The starting design is a 66-residue minibinder with no well-defined predicted position on its target, a protein from an Acidobacteriota bacterium that contains the allosteric (dimerisation) domain of 2-isopropylmalate synthase LeuA. All structures and binding outcomes here come from computational prediction, and none is measured in an assay.

Target sequence: MRVKLRLELDKEPAVLEVAGDGGASGGYLSLRENPAAIEQIEPARLYRPLRGLLVALNSAESVLASVACRTWAKEEPGAAEAAEFGSRVDVIFSAQRHNFERSSYESLAGGLRELLERESGADTLAAEVCVLRCTYRTSGRTGYALRLVLTGSGGTPEQAELRWGLGIAHLQQALLFLSRAVRQQQAQAN

Starting design: MKQFLGLDSKGKLIILVINDDLTDMKIYGEDDDPELYKEALKKFEELKKEHPEKFEDPEPVYKVVD

Predicted structure:
């Protein structure tokens, strides 16, 4: 697929909203600590590929966690591939140490881009892998997050969503591969 | 540095190389480093013979093998 790598490191840090960011009433609960909270995430209820990705990212086997997601559908009149279906998932490391290390994020983003660029469907699938500065609300520290945008294009909304779903499956597998490798590397280093 | 072997969506071998502190990750295919690829492919085929059960699941596109 087409992949755009971005480093938005000279912009004002985004705030990772834990409480009051449209999550569960009374605050944000991580899907790692409370997997049942996924039922409160409307896009995860509606779109099985996104649900599968979120379950995988927040599993005990993952070194990652998701902290935000959304989906959209749009149509561009007059275009041959008029329909688009997209998603955004914001991802962090589960181990907080890496969340304040720029090189860990640049390395993860670069590896993910290389894996995704090997996938077919370049004309109908597009990904953006963005390293953002962010402020972690619990610590007040400025660190990083990975923003993952994936879009599928089609002649109809249904075709765009189907292509998007295939792209999400590839994204999930790429993230799981990187996550398992990182986990094994960390286990041997300690 | 450590190497992790996987398959792309076409079933072709890829090699992930990462360092201990996660500051460098590189993906190698056959065209990127043919000698590294040849050696890694030999290891991959040996792992398939030794642990066939790890290669029988419905295919995730990328598998980590030691």
């Amino acid at each position: 697929m087409r992949v755009k790598l971005r480093l938005e490191l000279d912009k004002e840090p985004a705030v990772l909203e834990v409480a009051g960011d449209g999550g569960a009433s009374g605050g944000y609960l991580s899907l790692r600590e409370n997997p049942a909270a996924i039922e409160q995430i409307e896009p995860a209820r509606l779109y099985r590929p996104l649900r599968g990705l979120l379950v995988a990212l927040n599993s005990a086997e993952s070194v990652l966690a998701s902290v935000a997601c959304r989906t959209w559908a749009k149509e561009e009149p007059g275009a041959a591939e008029a329909a688009e279906f997209g998603s955004r998932v914001d991802v962090i490391f589960s181990a907080q140490r890496h969340n304040f290390e720029r090189s860990s994020y640049e390395s993860l983003a670069g590896g993910l881009r290389e894996l995704l660029e090997r996938e077919s469907g370049a004309d109908t699938l597009a990904a953006e892998v963005c390293v953002l500065r962010c402020t972690y609300r619990t610590s007040g520290r400025t660190g990083y997050a990975l923003r993952l945008v994936l879009t599928g294009s089609g002649g109809t909304p249904e075709q765009a969503e189907l292509r998007w779903g295939l792209g999400i499956a590839h994204l999930q597998q790429a993230l799981l591969f990187l996550s398992r490798a990182v986990r094994q590397q960390q286990a041997q280093a300690n | 540095m450590k190497q992790f072997l996987g398959l792309d969506s076409k079933g072709k071998l890829i090699i992930l190389v990462i360092n201990d502190d996660l500051t460098d990750m590189k993906i190698y295919g056959e065209d990127d480093d043919p000698e590294l690829y040849k050696e890694a492919l030999k290891k991959f085929e040996e792992l398939k013979k030794e642990h066939p059960e790890k290669f029988e699941d419905p295919e995730p596109v990328y598998k980590v093998v030691d």

Each round makes substitutions in the binder and compares the result with the reference, the best design so far.

Problem: In round 1, what does D20E+K63I do to the starting design?

Solution: Expected binding is about the same. Lengthening one acidic loop side chain and replacing a loop lysine with a hydrophobic residue leaves the binder without a reliable placement. The starting design remains the reference.

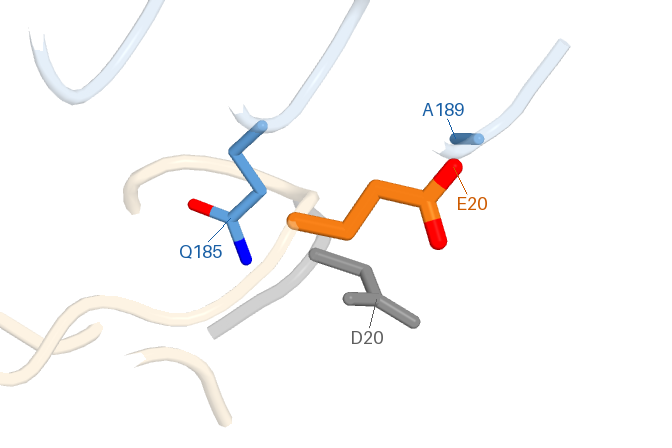
D20E near target Q185 and A189, with the old side chain gray, the new one orange and target residues blue. Each close-up shows one of several predicted models, with close polar atoms joined by dashes; a bond that most other predictions lack is treated as absent in the text.

Problem: How does F4K+M25Q+Y62I fare in round 2?

Solution: This variant is expected to be a weaker binder and is dropped. It puts polar side chains at hydrophobic positions in the first and third strands and removes an aromatic ring from a loop. Neither design docks convincingly, so contacts cannot explain the difference.

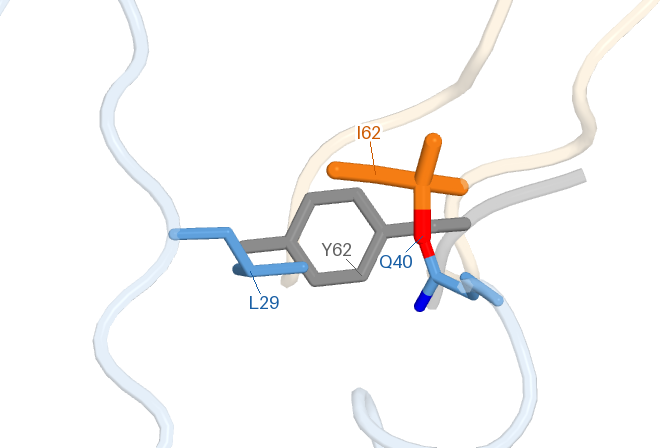
Y62I near target L29 and Q40, with the old binder laid onto the new pose.

Problem: What follows from I27V+E59Y in round 3?

Solution: A far stronger binder is expected, and it becomes the reference. The design now has a well-defined position. Binder V27, in the third strand, rests against target E114, L115 and R118, with a backbone hydrogen bond to E114. Binder Y59, in a loop, lies against target Q173 and L176, with a backbone hydrogen bond to R180.

Tyrosine probably covers this helical surface better than charged glutamate, and the smaller valine may fit more easily. Their separate contributions are unknown.

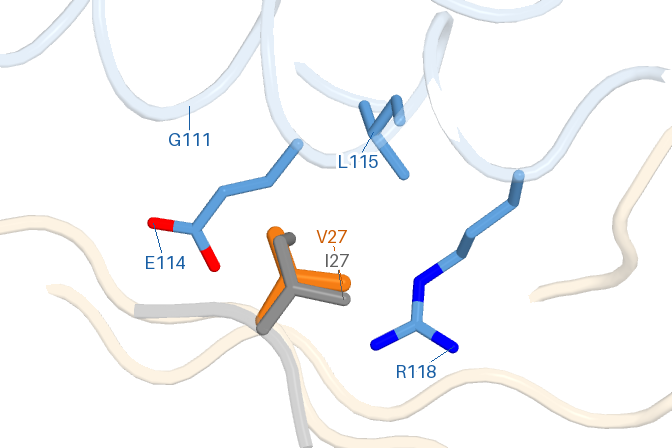
I27V beside target G111, E114, L115 and R118.

Problem: Round 4 tries L5T+D20T+V27S. How does it compare?

Solution: It is expected to bind more weakly, so the reference stays. Binder position 5 still only grazes target F177, and T20 keeps the hydrogen bond to target Q185. Binder S27 trades valine's packing, including that on target L115, for hydrogen bonds to E114 and R118. Polar bonds must compete with water, so they may not repay the lost hydrophobic contact, even with new contacts forming elsewhere.

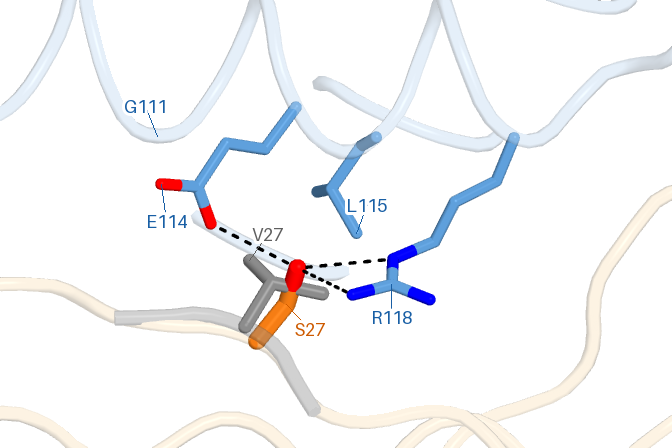
V27S with target G111, E114, L115 and R118 around it.

Problem: What is the effect of D8E+L16Q in round 5?

Solution: A far weaker binder is expected, and the pair is discarded. In the reference, binder D8 makes a backbone hydrogen bond to target Q173, and L16, in the second strand, sits against target F177 and L178. The variant has no dependable placement. A polar amide on that hydrophobic patch is a plausible cause, though the longer acid at position 8 may contribute.

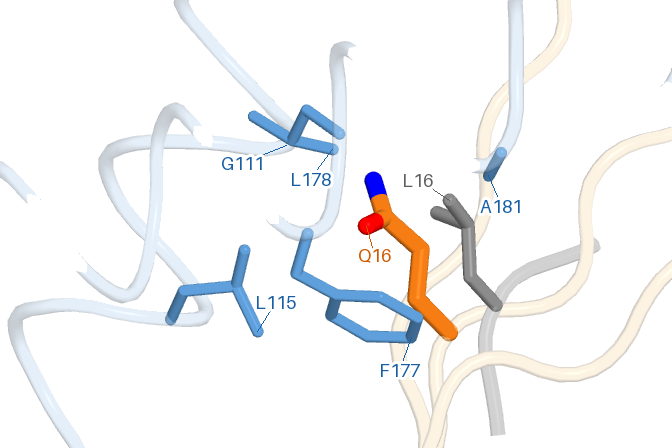
L16Q near target L115, F177 and L178, with the variant laid onto the earlier design's pose.

Problem: Where does D8Q+Y28E+Y59S leave the design in round 6?

Solution: It is expected to be a much weaker binder and is not kept. The prediction no longer settles on a position. Binder Y28 only brushes target R118 in the reference, whereas Y59 covers target Q173 and L176, which serine is too small to do. That may explain the loss, but D8 also gives up its charge and position 28 gains one.

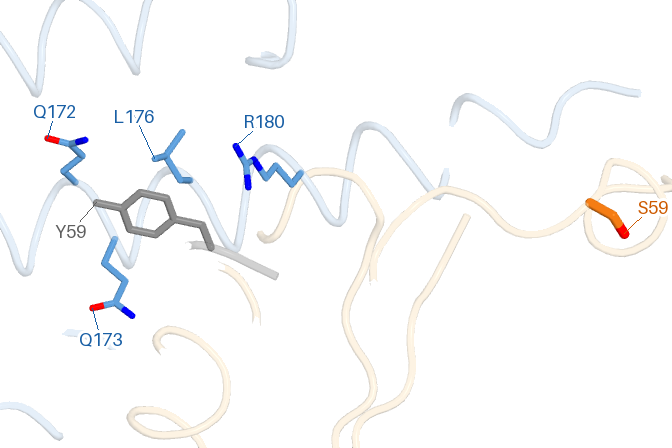
Y59S near target Q172, Q173, L176 and R180, with the variant laid onto the earlier design's pose.

Problem: What does round 7 bring with L7T+D20E?

Solution: The variant is expected to be a stronger binder and takes over as the reference. Binder T7 keeps the backbone hydrogen bond to target Q173, and threonine suits both a strand and a polar neighbor. E20 loses aspartate's hydrogen bond to target Q185. Elsewhere, binder I14 gains packing on target L115, while the backbone bonds from binder L22 to S107 and V27 to E114 disappear. These mixed changes do not clearly explain the gain.

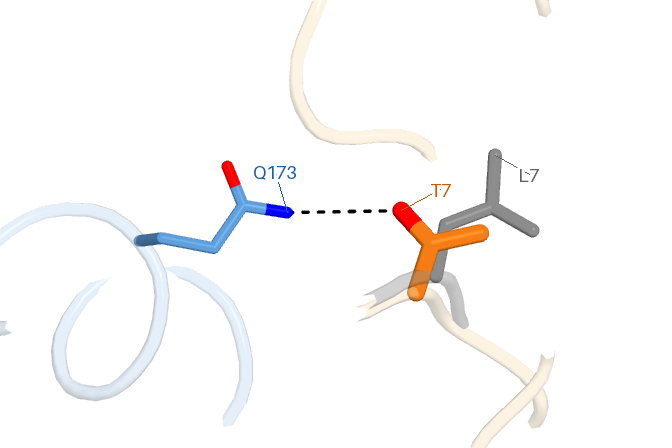
L7T next to target Q173.

Problem: How does the design respond to L22Q+Y28F in round 8?

Solution: Binding is expected to be far weaker, and the reference stands. The variant cannot be placed reliably. Binder Y28, with little target contact, loses only a hydroxyl. L22 reaches from a loop to target H98 and V182 in the reference, so replacing its branched hydrophobic side chain seems the likelier cause.

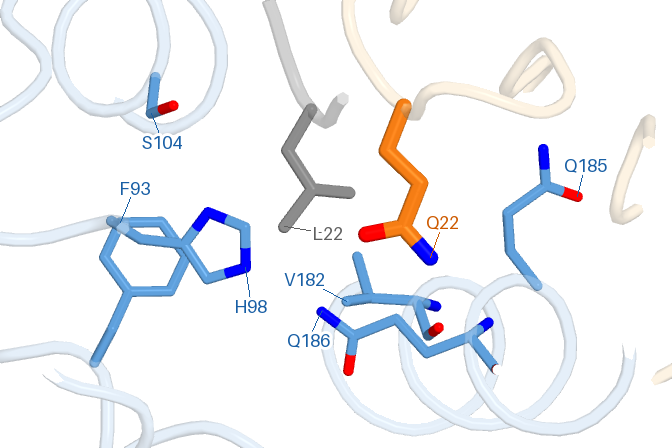
L22Q near target F93, H98 and V182, with the variant laid onto the earlier design's pose.

Problem: In round 9, what comes of E20M+Y62N?

Solution: A weaker binder is expected, so neither substitution carries forward. Both loop positions go from marginal contact to packing, M20 on target Q185 and A189, and N62 on target F177 and R180. However, binder S9 loses its hydrogen bond to target H170, I14 leaves target L115, and D57 loses its salt bridge with target R180. Those losses may outweigh the local gains.

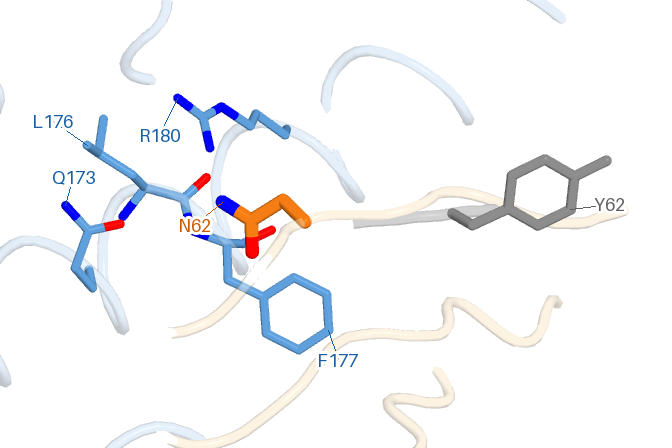
Y62N near target L176, F177 and R180, with the old binder laid onto the new pose.

Problem: What happens with I14Y+L22N in round 10?

Solution: The result is expected to be a far weaker binder and is set aside. Binder Y14, in the second strand, still covers target L115 and F177 but loses isoleucine's contact with R118. Polar N22 gives up packing on target H98 and V182 and only skims the nearby surface. Binder Y59 also comes off target L176, suggesting that poor local fits disturb the wider interface.

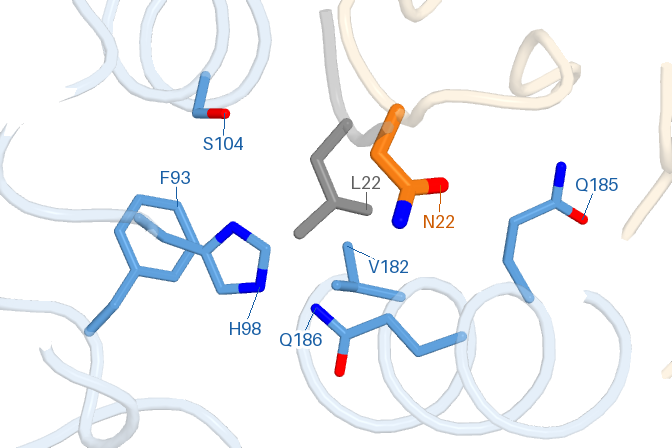
L22N among target F93, H98, S104, V182 and Q185.

Problem: Round 11 makes E20D+D57S. What is the outcome?

Solution: Weaker binding is expected, and the reference is unchanged. Either acid at binder position 20 hardly reaches target Q185, but neutral S57 cannot keep aspartate's salt bridge with target R180. That lost charge pair is a reasonable explanation. Other hydrogen bonds shift too, with those to target S107 and E114 returning and those to H170 and Q184 going.

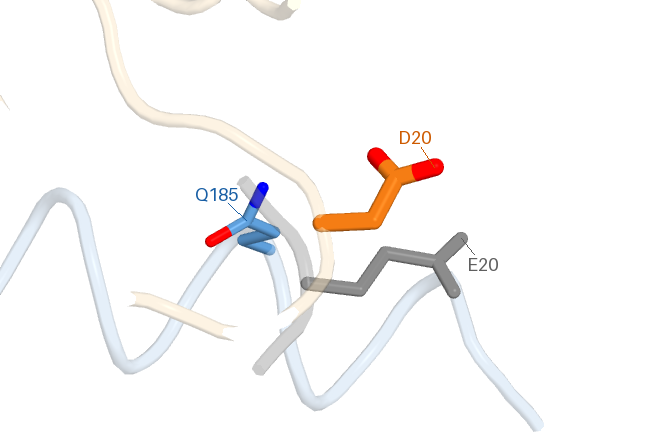
E20D beside target Q185.

Problem: How does T23S+M25L+K63L compare in round 12?

Solution: It is expected to be a stronger binder and becomes the new reference. Binder S23 exchanges packing on target S103 for a backbone hydrogen bond to S107. L25, in the third strand, stays on target S107 and moves from L108 to L178. L63 keeps the backbone bond to target Q184 but loses lysine's contacts with Q188.

Binder L22 also gains packing on target S104 and S107 and a backbone bond to S107, although V27 leaves R118. A closer fit around L22 may underlie the gain, which cannot be assigned to one substitution.

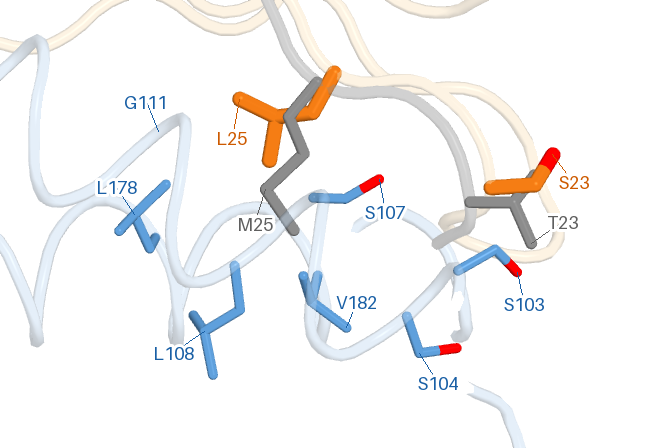
M25L and T23S near target S103, S104, S107, L108 and L178.

Problem: What does E20N+D21T+L22M do in round 13?

Solution: Expected binding is far weaker, so the variant is dropped. Binder positions 20 and 21 have little target contact before or after. M22 keeps target F93, V182 and the backbone bond to S107, but loses leucine's packing on H98, S104 and S107. Hydrogen bonds to target Q172 and Q185 also go. Since methionine is hydrophobic too, leucine's branched shape may matter, though the neighboring substitutions could also distort the loop.

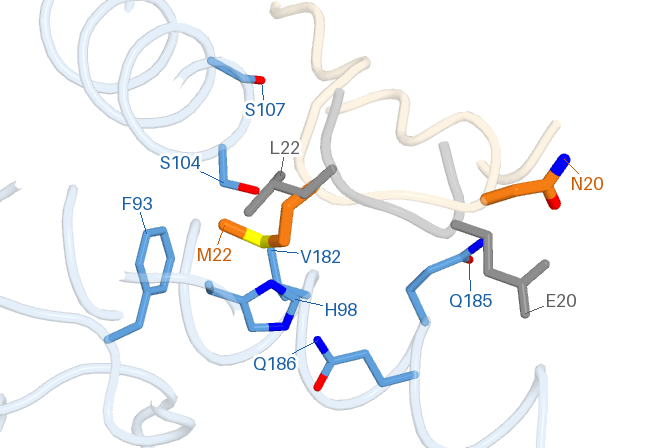
L22M and E20N near target F93, H98, S104, S107, V182 and Q185.

Problem: In round 14, how does D24E+E56K fare?

Solution: Binding is expected to stay about level, and the reference holds. Binder E24 turns a glancing loop contact with target S107 into a backbone hydrogen bond, while position 56, in the second helix, stays clear of the target. Hydrogen bonds lost to target Q172, Q173 and Q184 may offset the new one.

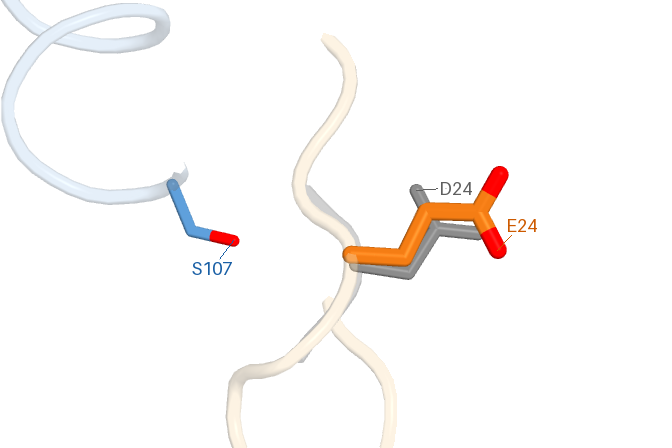
D24E next to target S107.

Problem: What results from D8K+L22Q in round 15?

Solution: This is expected to be a far weaker binder and is not adopted. No reliable placement remains. Binder D8, whose charge is reversed, only grazes target E119 and Q173 in the reference, whereas L22 nestles among target F93, H98, S104, S107 and V182. Losing that fit is the likelier cause, although D8 could help hold the binder's shape.

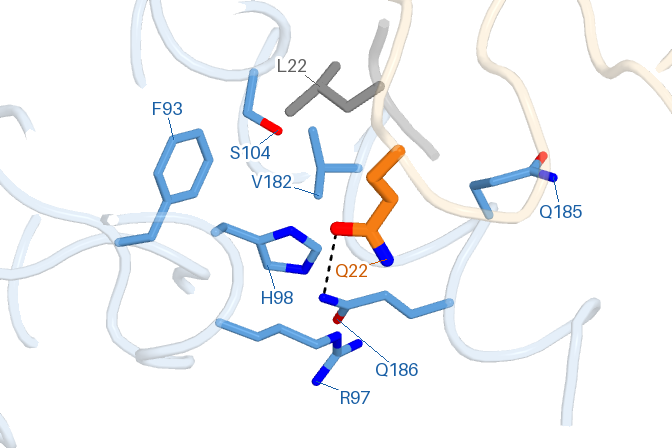
L22Q among target F93, H98, S104 and V182.

Problem: What is the effect of L36F+E56K in round 16?

Solution: No real change in binding is expected, and the reference stays. Both positions lie in binder helices without steady target contact, which probably explains why a larger side chain and a reversed charge matter little. Binder T7 loses a hydrogen bond to target Q173 at no clear cost.

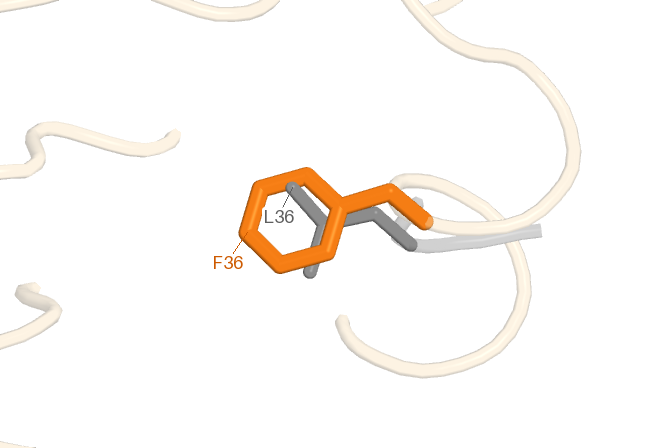
L36F, with no target residue close enough to be drawn.

The best design overall comes from round 12 and carries L7T+D20E+T23S+M25L+I27V+E59Y+K63L. It has a confidently predicted interface and is expected to be a far stronger binder than the start.

Final design: MKQFLGTDSKGKLIILVINEDLSDLKVYGEDDDPELYKEALKKFEELKKEHPEKFEDPYPVYLVVD

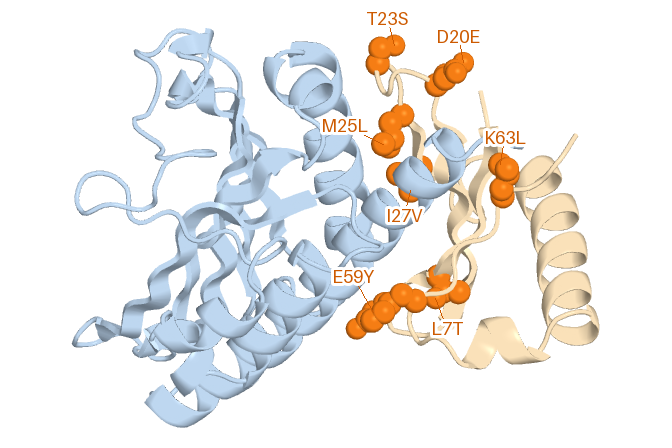
The whole final complex, with the target pale blue, the binder pale orange and side chains that differ from the start as orange spheres.

Against this target, the predictions favor hydrophobic strand residues laid across its helices. Binder I14, L16, L25 and V27 cover the patch formed by target L115, F177 and L178, while F4, I18 and V61 gather around target A181. They also favor leucine at binder position 22, between target F93, H98 and V182, and tyrosine at 59, against target Q173 and L176.

Around that core, the favored contacts are polar. Acidic binder D32 and D57 pair with target R118 and R180, small T7 and S9 bond to target Q173 and E119, and the binder backbone bonds to target S107, Q184 and Q185.

The predictions argue against polar side chains at binder positions 16, 22 and 27, methionine at 22, serine at 57 or 59, and replacing D8. Each of these is tested only alongside other substitutions, so its individual cost remains an inference.